The SEA domain of the Caenorhabditis elegans transmembrane cell adhesion receptor mua-3 poses a mixed chemical problem. Across the strands, helix and loops of this site, aromatic rings lie among carboxylates and lysines, so an antibody must cover nonpolar surface while accommodating charges of both signs.

Target sequence: EVQETPFELRVVTRDQRPLMYSTEFGSQKSPSYVEIVELFEKNMARTFGGTSLAPRYVNTKVDYITHPKTKNSSWDQGLLFKYEVQTTKSQSQPIDECELWKQMQASLDRTNGAIGGGSLRVASDTD

Starting antibody Fv: VH: QVQLVQSGAEVKKPGASVKVSCKAFGYDFTFYYIHWVRQAPGQGLEWVGWIKPNSGKTNYAQKFQGRVTMTRDTSISTAYMELSRLRSDDTAVYYCARPFNQASILDIWGQGTMVTVSS VL: DIQMTQSPSSVSASVGDRVTIACRASESIIKDLNWYQQRPGKAPQLLIYAASKLQSGVPSRFSGSGSGTDFTLTINSLQPEDFATYYCQQEYSLPWTFGGGTKLEIK

A model of the two together, with the target as the first chain:
């Protein structure tokens, strides 16, 4: 039994090249979508695997990718990943979504924005 | 536990300003954006803007640009929305809301603050 | 700005009925669509996010579907406490916009 916590991240580069939203990322059957989602999910698992939350971490699942203008109309670079972090349920020790975010952010800080130290990089400020 | 508590109802004359407060309880105030949404009597909901409490950065709907100012005081976990040059069509309940994730999916809403603008 | 159109504007139904509320966006919003319930005199409450994801604590009789421009909220087996106004809201682009609401009245 799992608890799902929704998050979003703006990923701005892959291998130091700019990512731009296009219709290929709006289709879950697209090879580009499948590839980048697998990469994102793998690197997010690496992120949480190195934290104190690892015993409670189950998976990261991307729901869909959307345009970063959803957060700021001036943002035209990047892909906004809408995803869920899945953790084990516990009534006595519920997981705080703020703690999940803080662990992820700490990992991003250590890797200068690279998710799990991989090729996908977030902006330093997601406003 | 997690809640947003807003200041009380206000009655204002056209041309005045109003400042509504929104105090956060039970969570890390600086982690989550605060959004402001208003609802005129008998009408639907209208997004006014957001503030990011950690940095103070804001984003306002174009309709309110130049008349709205959103601020916060992190030492008392309180966000503020000030609307100036009030008109009768600014009469509404003003809500603050906190997203479920950091920035979106509005989950926790304040109780609302009625602002009445009448001559 | 993206316009959100809800239909119907009101509906009367009996306890136990199945109710469907439609929401149409003026351009594709992918799945960036939330549904809210608002009881008289109260703040809105989140029901569904990302078009189909049920918020914690929301009864399973509520469901959402759709993507792109056409979205649906369904209430199966209507209960007395479901008597409220329902709003859709897009979060695909700023400014965020809401549908005009659907008022659900119990016969």
């Amino acid at each position: 039994e799992v608890q799902e916590t929704p998050f979003e991240l703006r990923v701005v580069t892959r291998d130091q090249r700019p990512l731009m939203y296009s219709t290929e990322f709006g289709s879950q059957k697209s090879p580009s979508y499948v590839e980048i989602v697998e990469l994102f999910e793998k690197n997010m698992a690496r992120t949480f695997g190195g934290t104190s939350l690892a015993p409670r971490y189950v998976n990261t699942k991307v729901d869909y990718i959307t345009h970063p203008k959803t957060k700021n109309s001036s943002w035209d670079q990047g892909l906004l990943f809408k995803y869920e972090v899945q953790t084990t349920k516990s009534q006595s020790q519920p997981i705080d979504e703020c703690e999940l975010w803080k662990q992820m952010q700490a990992s991003l800080d250590r890797t200068n924005g690279a998710i799990g130290g991989g090729s996908l990089r977030v902006a330093s400020d997601t406003d | 536990q997690v809640q947003l508590v807003q200041s009380g109802a206000e009655v204002k004359k056209p041309g005045a300003s109003v400042k509504v407060s929104c105090k956060a309880f039970g969570y890390d105030f600086t982690f989550y954006y605060i959004h402001w949404v208003r609802q005129a009597p008998g009408q639907g909901l209208e997004w006014v803007g957001w503030i990011k409490p950690n940095s103070g950065k804001t984003n306002y709907a174009q309709k309110f640009q130049g008349r709205v100012t959103m601020t916060r005081d992190t030492s008392i976990s309180t966000a503020y929305m000030e609307l100036s040059r009030l008109r009768s069509d600014d009469t509404a309940v003003y809500y603050c809301a906190r997203p479920f994730n950091q920035a979106s999916i509005l989950d926790i809403w304040g109780q609302g603050t009625m602002v009445t603008v009448s001559s | 700005d993206i316009q959100m159109t809800q239909s119907p504007s009101s509906v009367s139904a009996s306890v136990g009925d199945r109710v469907t509320i439609a929401c149409r966006a003026s351009e594709s919003i992918i799945k960036d669509l939330n549904w809210y319930q608002q009881r008289p005199g109260k703040a809105p409450q989140l029901l569904i996010y990302a078009a189909s994801k049920l918020q914690s604590g929301v009864p399973s009789r509520f469901s959402g579907s759709g993507s792109g421009t056409d979205f649906t909220l369904t209430i199966n087996s209507l209960q007395p406490e479901d008597f409220a106004t329902y709003y859709c809201q897009q979060e695909y682009s700023l400014p965020w916009t809401f549908g005009g609401g659907t008022k659900l009245e119990i016969k």

All structures and binding outcomes here come from computation, and none has been measured. Numbering is sequential along each chain. Antibody residues are marked HC or LC for heavy or light chain, and unmarked residues are the target's. Each round makes its swaps on the parent, the best design so far.

At the start, the first HC loop rests on the helix bearing Glu97, Cys98 and Trp101, the second reaches Asp127, and the third, CDR-H3, meets Pro6 and Glu8. The LC gathers around Tyr64 and Thr66.

Round 1, HC N101F + HC A103R, is predicted to bind far more tightly and becomes the parent. In CDR-H3, HC Asn101 hydrogen-bonds to Glu8, whereas the phenylalanine lies against Phe7, Glu97 and Trp101, with a backbone hydrogen bond to Glu97. HC Arg103 turns a marginal contact into a salt bridge with Glu8 and a bond to the Phe7 backbone, despite nearby Lys82. Nonpolar burial and charge pairing may both contribute.

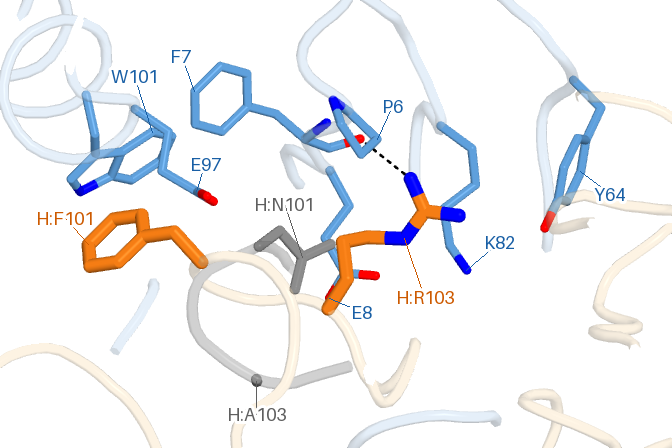
HC A103R + HC N101F near target Phe7, Glu8, Glu97 and Trp101, with the old binder overlaid on the new pose, old side chains gray, new ones orange and target residues blue. The close-ups each come from a single predicted structure, whose polar contacts are dashed; some don't hold up in repeat predictions, and the text doesn't count them.

With HC S104P + HC I105G + LC E91D, round 2 is predicted to bind far more weakly. The original CDR-H3 residues only graze the target, while LC Glu91 pairs with Lys71. The variant cannot be placed reliably, though adjacent proline and glycine could plausibly reshape the loop.

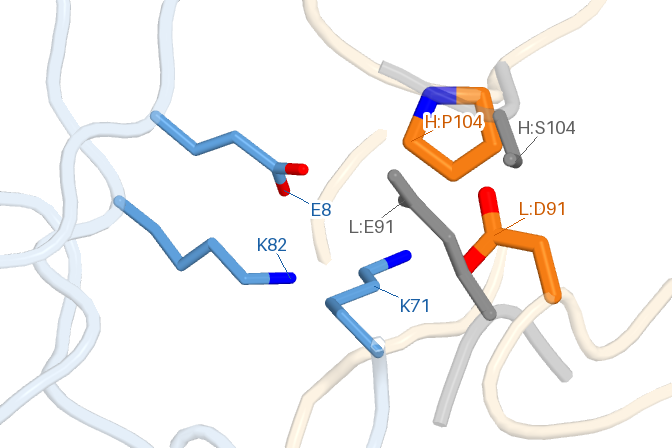
LC E91D + HC S104P, with target Glu8, Lys71 and Lys82.

Round 3 makes HC F101W + LC K53H, and predicted binding is much weaker. HC Trp101 keeps contact with the target's Trp101 but loses Phe7 and Glu97. In CDR-L2, the histidine stays against Asp63 without the lysine's salt bridge to Glu4. An oversized ring, the lost charge or both could be responsible.

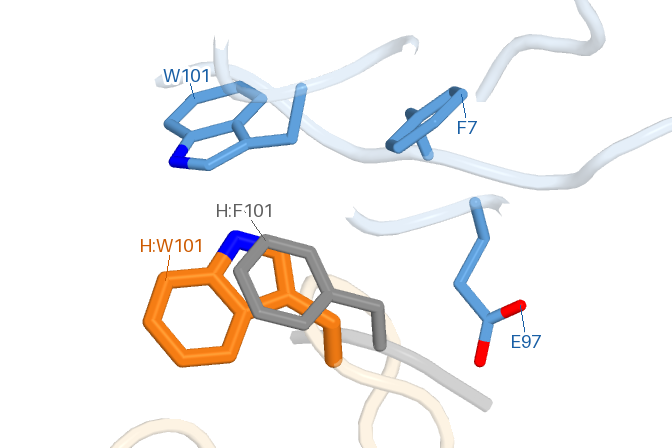
HC F101W beside target Phe7, Glu97 and Trp101.

HC K52S + LC K31L, in round 4, leaves predicted binding about the same, and the parent stays. The serine gives up only a glancing contact with Asp127. In CDR-L1, the leucine leans on Tyr64 as the lysine does and adds a backbone hydrogen bond, so neither charge seems essential here.

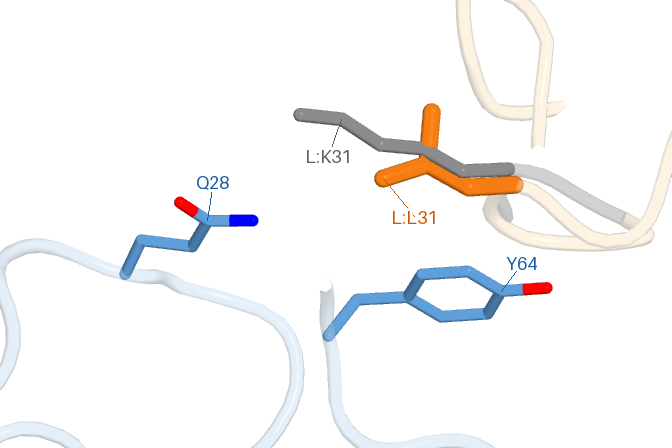
LC K31L beside target Gln28 and Tyr64.

Round 5 brings HC Q102R + LC K31R, which is predicted to bind more tightly and is carried forward. Where HC Gln102 touches only Trp101, the arginine spans Phe7 and Trp101, and its backbone pairs with that of Glu8. LC Arg31 keeps the Tyr64 packing and adds a backbone hydrogen bond. Arginine's flat, charged end suits aromatic neighbours, which may help at either position. Meanwhile HC Arg103 trades its Glu8 salt bridge for one with Asp63.

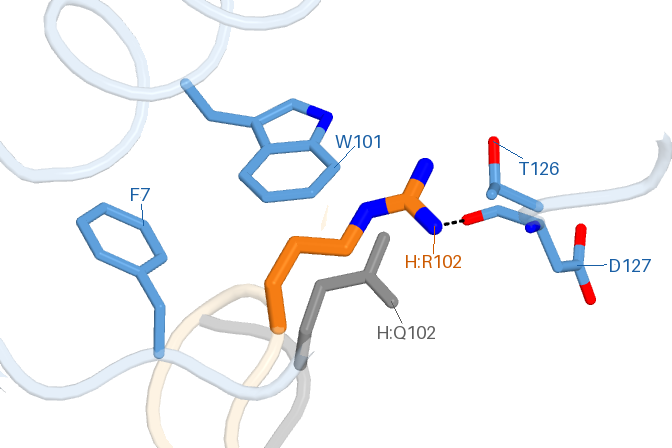
HC Q102R among target Phe7, Trp101, Thr126 and Asp127.

In round 6, HC R102V + LC A50L + LC K53E is predicted to bind far more weakly. No dependable pose emerges, so only the parent's contacts offer clues. Valine lacks the reach of HC Arg102, leucine may crowd Tyr64 where LC Ala50 fits, and LC Glu53 would put a negative charge among Glu4, Asp63 and Glu84.

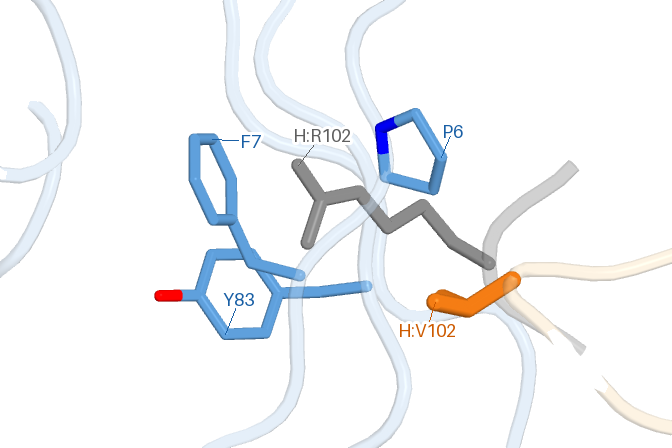
HC R102V with target Pro6, Phe7 and Tyr83, the old binder overlaid on the new pose.

Round 7, HC K52N + HC F101L, also weakens predicted binding greatly. The asparagine reduces the Asp127 salt bridge to a hydrogen bond, while the leucine keeps the phenylalanine's helix contacts. Elsewhere HC Arg98 loses its salt bridge to Glu97, and HC Arg102 its backbone bond to Glu8. CDR-H3 may have shifted, since the local changes hardly explain so large a drop.

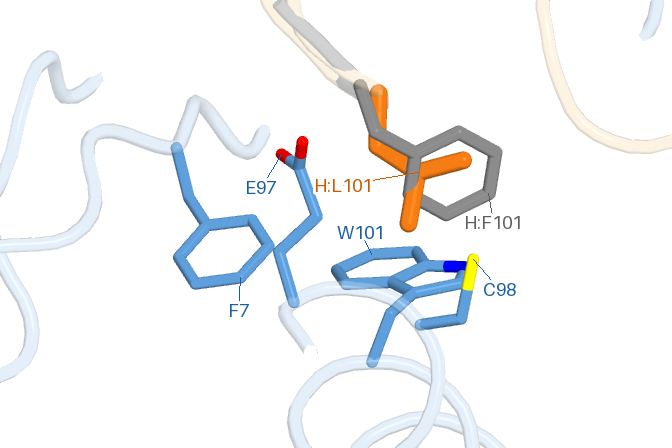
HC F101L with target Phe7, Glu97, Cys98 and Trp101.

HC Y33K + LC R31Y + LC E91Y gives round 8 a design predicted to bind more weakly. HC Tyr33 hydrogen-bonds to Asp127, whereas the lysine sits near the like charge of Lys69. LC Tyr31 touches Gln28 and Tyr64 but lacks the arginine's backbone bond, and LC Tyr91 exchanges the Lys82 salt bridge for a hydrogen bond to Tyr64. Poorer charge matching is a reasonable reading.

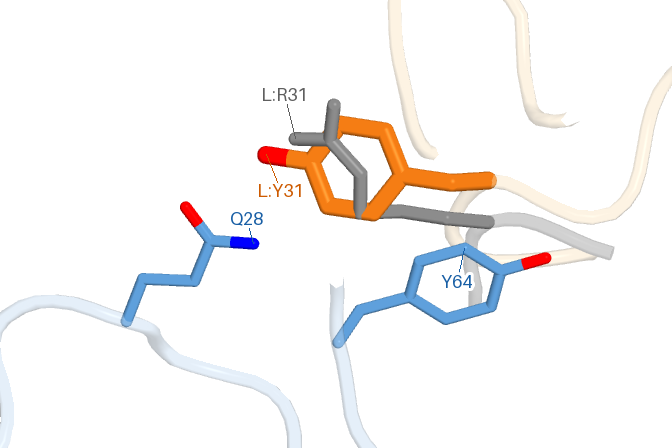
LC R31Y beside target Gln28 and Tyr64.

Round 9 rewrites CDR-H3 with HC F101P + HC R102G + HC S104P, and the prediction is weaker binding. HC Pro101 loses Cys98 and the backbone bond to Glu97. HC Gly102 keeps the backbone pairing with Glu8 but has no side chain for Phe7 and Trp101, and HC Pro104 replaces a hydrogen bond to Glu8 with simple packing. Proline's missing amide hydrogen and the lost aromatic coverage may both cost something.

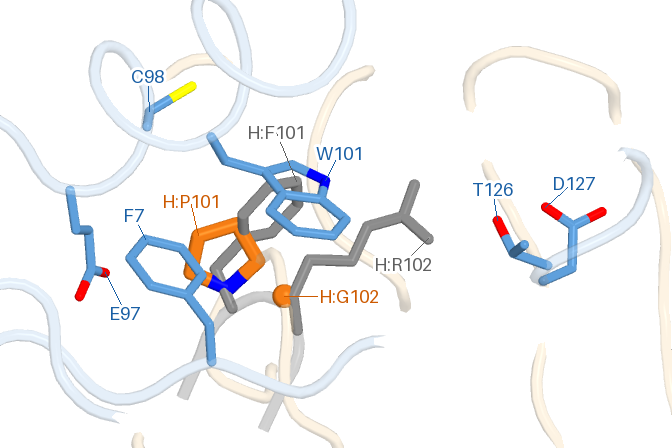
HC R102G + HC F101P near target Phe7, Glu97, Cys98 and Trp101.

After HC D28P + LC L94D in round 10, predicted binding is essentially unchanged, and neither swap is kept. Neither original residue holds a steady contact in the parent. Their replacements merely brush Cys98 and Lys69 respectively, as befits positions at the rim.

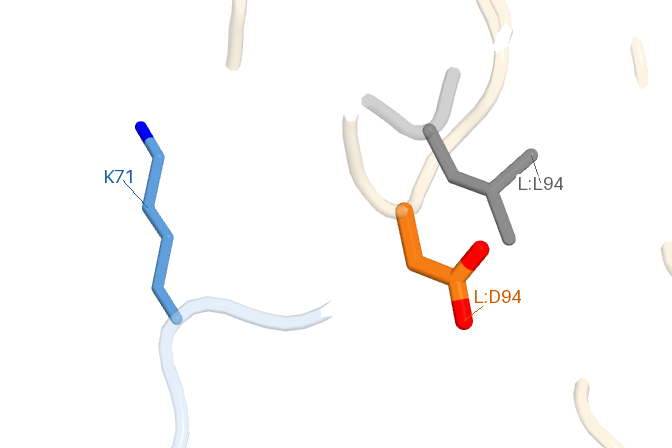
LC L94D with target Lys71.

Round 11, HC F31L + HC F100M + LC Y92L, is predicted to bind more weakly. HC Leu31 scarcely reaches Cys98, on which the phenylalanine rests, while HC Met100 preserves the Pro6 contact. LC Leu92 leaves the tyrosine's partners, His67 and Lys69, for Thr66 and Thr70. Broad rings may fit these surfaces better, but the swaps cannot be separated.

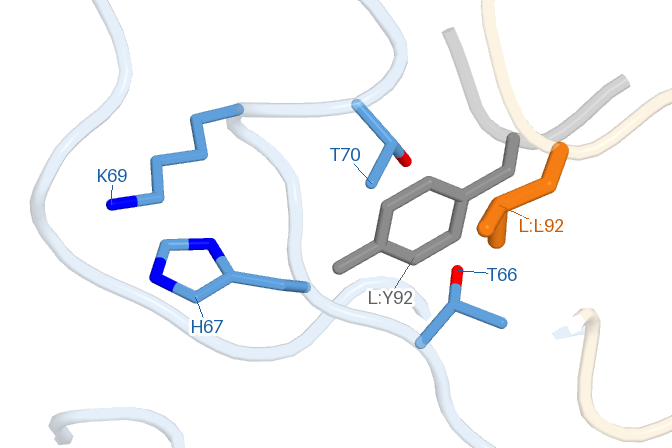
LC Y92L among target Thr66, His67, Lys69 and Thr70.

For round 12, HC F101K + LC R31Y, predicted binding is far weaker. The pose is too uncertain to read. The tyrosine also appears in the milder loss of round 8, so some suspicion falls on the lysine, which would bring a charge to where HC Phe101 covers Cys98 and Trp101.

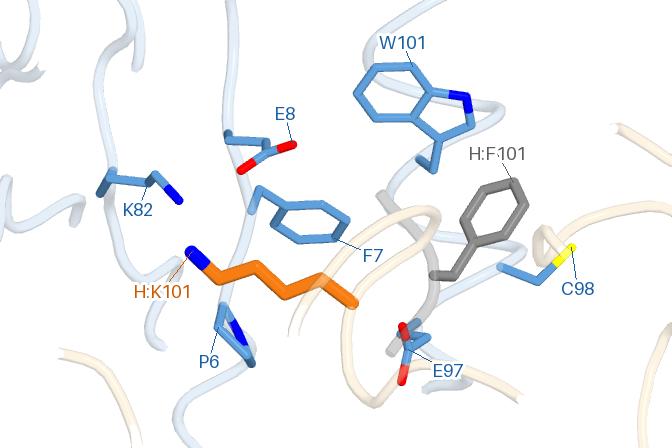
HC F101K with target Phe7, Glu8, Glu97, Cys98 and Trp101.

Round 13 pairs HC Y33N + LC D32Y and is predicted to bind much more weakly. Again there is no trustworthy pose. In the parent, HC Tyr33 bonds to Asp127 and the compact LC Asp32 bonds to both Tyr64 and Thr66, an arrangement that a bulky ring might disrupt.

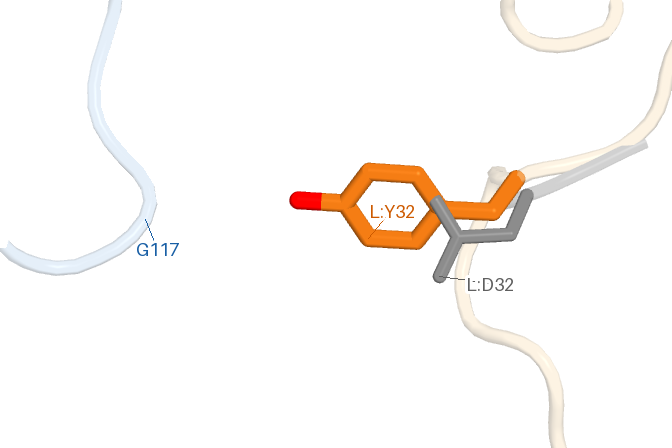
LC D32Y with target Gly117, the old binder overlaid on the new pose.

In round 14, HC K52S + HC F101I + LC E91D is predicted to bind about as tightly as the parent, which is retained. The serine replaces the Asp127 salt bridge with a hydrogen bond, and LC Asp91 pairs with Lys69 instead of Lys82. HC Ile101 keeps the helix contacts and adds Phe7. Its branching may suit this spot better than leucine's, although the accompanying swaps differ from those of round 7.

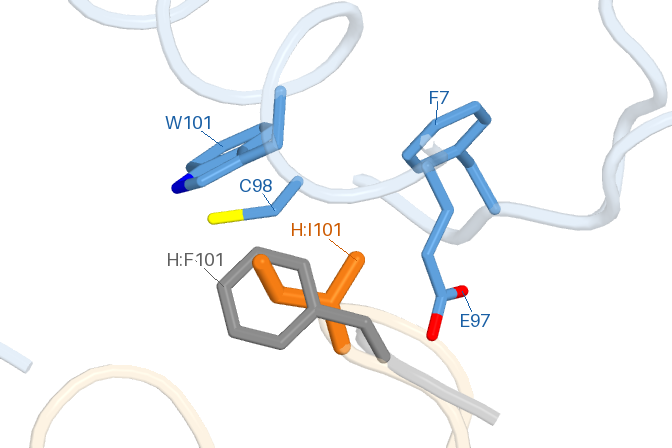
HC F101I beside target Phe7, Glu97, Cys98 and Trp101.

Round 15, HC D28P + HC F101I + HC R103G, is predicted to bind slightly more tightly and is kept. HC Pro28 again grazes Cys98, and HC Ile101 again adds Phe7. HC Gly103 surrenders the arginine's hydrogen bonds and its salt bridges to Asp63 and Glu84, but also removes a positive charge beside Lys82, while LC Lys53 now pairs with Glu84. These gains may just outweigh the losses, and no single swap can take the credit.

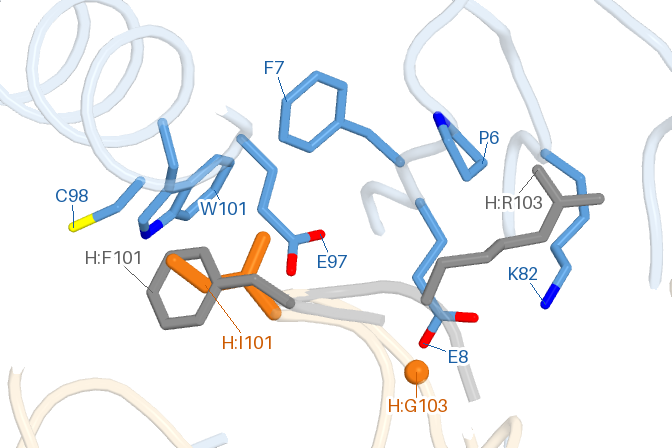
HC F101I + HC R103G with target Phe7, Glu8, Lys82, Glu97 and Trp101.

This design is the best overall and is predicted to bind far more tightly than the start, with a confidently modelled interface. Its net swaps are HC D28P + HC N101I + HC Q102R + HC A103G + LC K31R.

Final sequence: VH: QVQLVQSGAEVKKPGASVKVSCKAFGYPFTFYYIHWVRQAPGQGLEWVGWIKPNSGKTNYAQKFQGRVTMTRDTSISTAYMELSRLRSDDTAVYYCARPFIRGSILDIWGQGTMVTVSS VL: DIQMTQSPSSVSASVGDRVTIACRASESIIRDLNWYQQRPGKAPQLLIYAASKLQSGVPSRFSGSGSGTDFTLTINSLQPEDFATYYCQQEYSLPWTFGGGTKLEIK

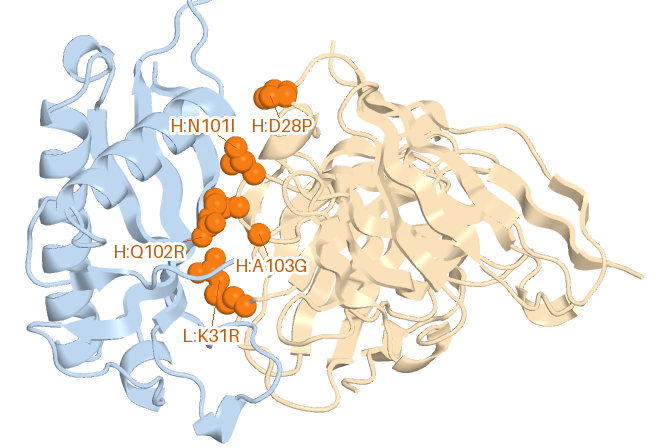
The whole final complex, with the target pale blue, the binder pale orange and side chains that differ from the start as orange spheres.

The predictions favor a CDR-H3 that covers Phe7 and Trp101 while hydrogen-bonding to Glu97 and the Glu8 backbone. That means isoleucine or phenylalanine at HC 101 and arginine at HC 102, while HC 103 can be as small as glycine. Around them, the favored designs keep HC Phe31, HC Tyr32 and HC Arg98 on the helix, and HC Phe100 on Pro6. On the LC they keep Arg31, Asp32 and a small Ala50 against the target's Tyr64, with LC Tyr92 on His67, LC Lys53 facing the acidic patch and an acid at LC 91 near the target's lysines.

They disfavor designs with tryptophan, leucine, lysine or proline at HC 101, valine or glycine at HC 102, proline at HC 104, added bulk at LC 32 or LC 50, or a replacement for HC Tyr33 or LC Lys53. Each of these comes with other swaps, so they are cautions rather than isolated effects.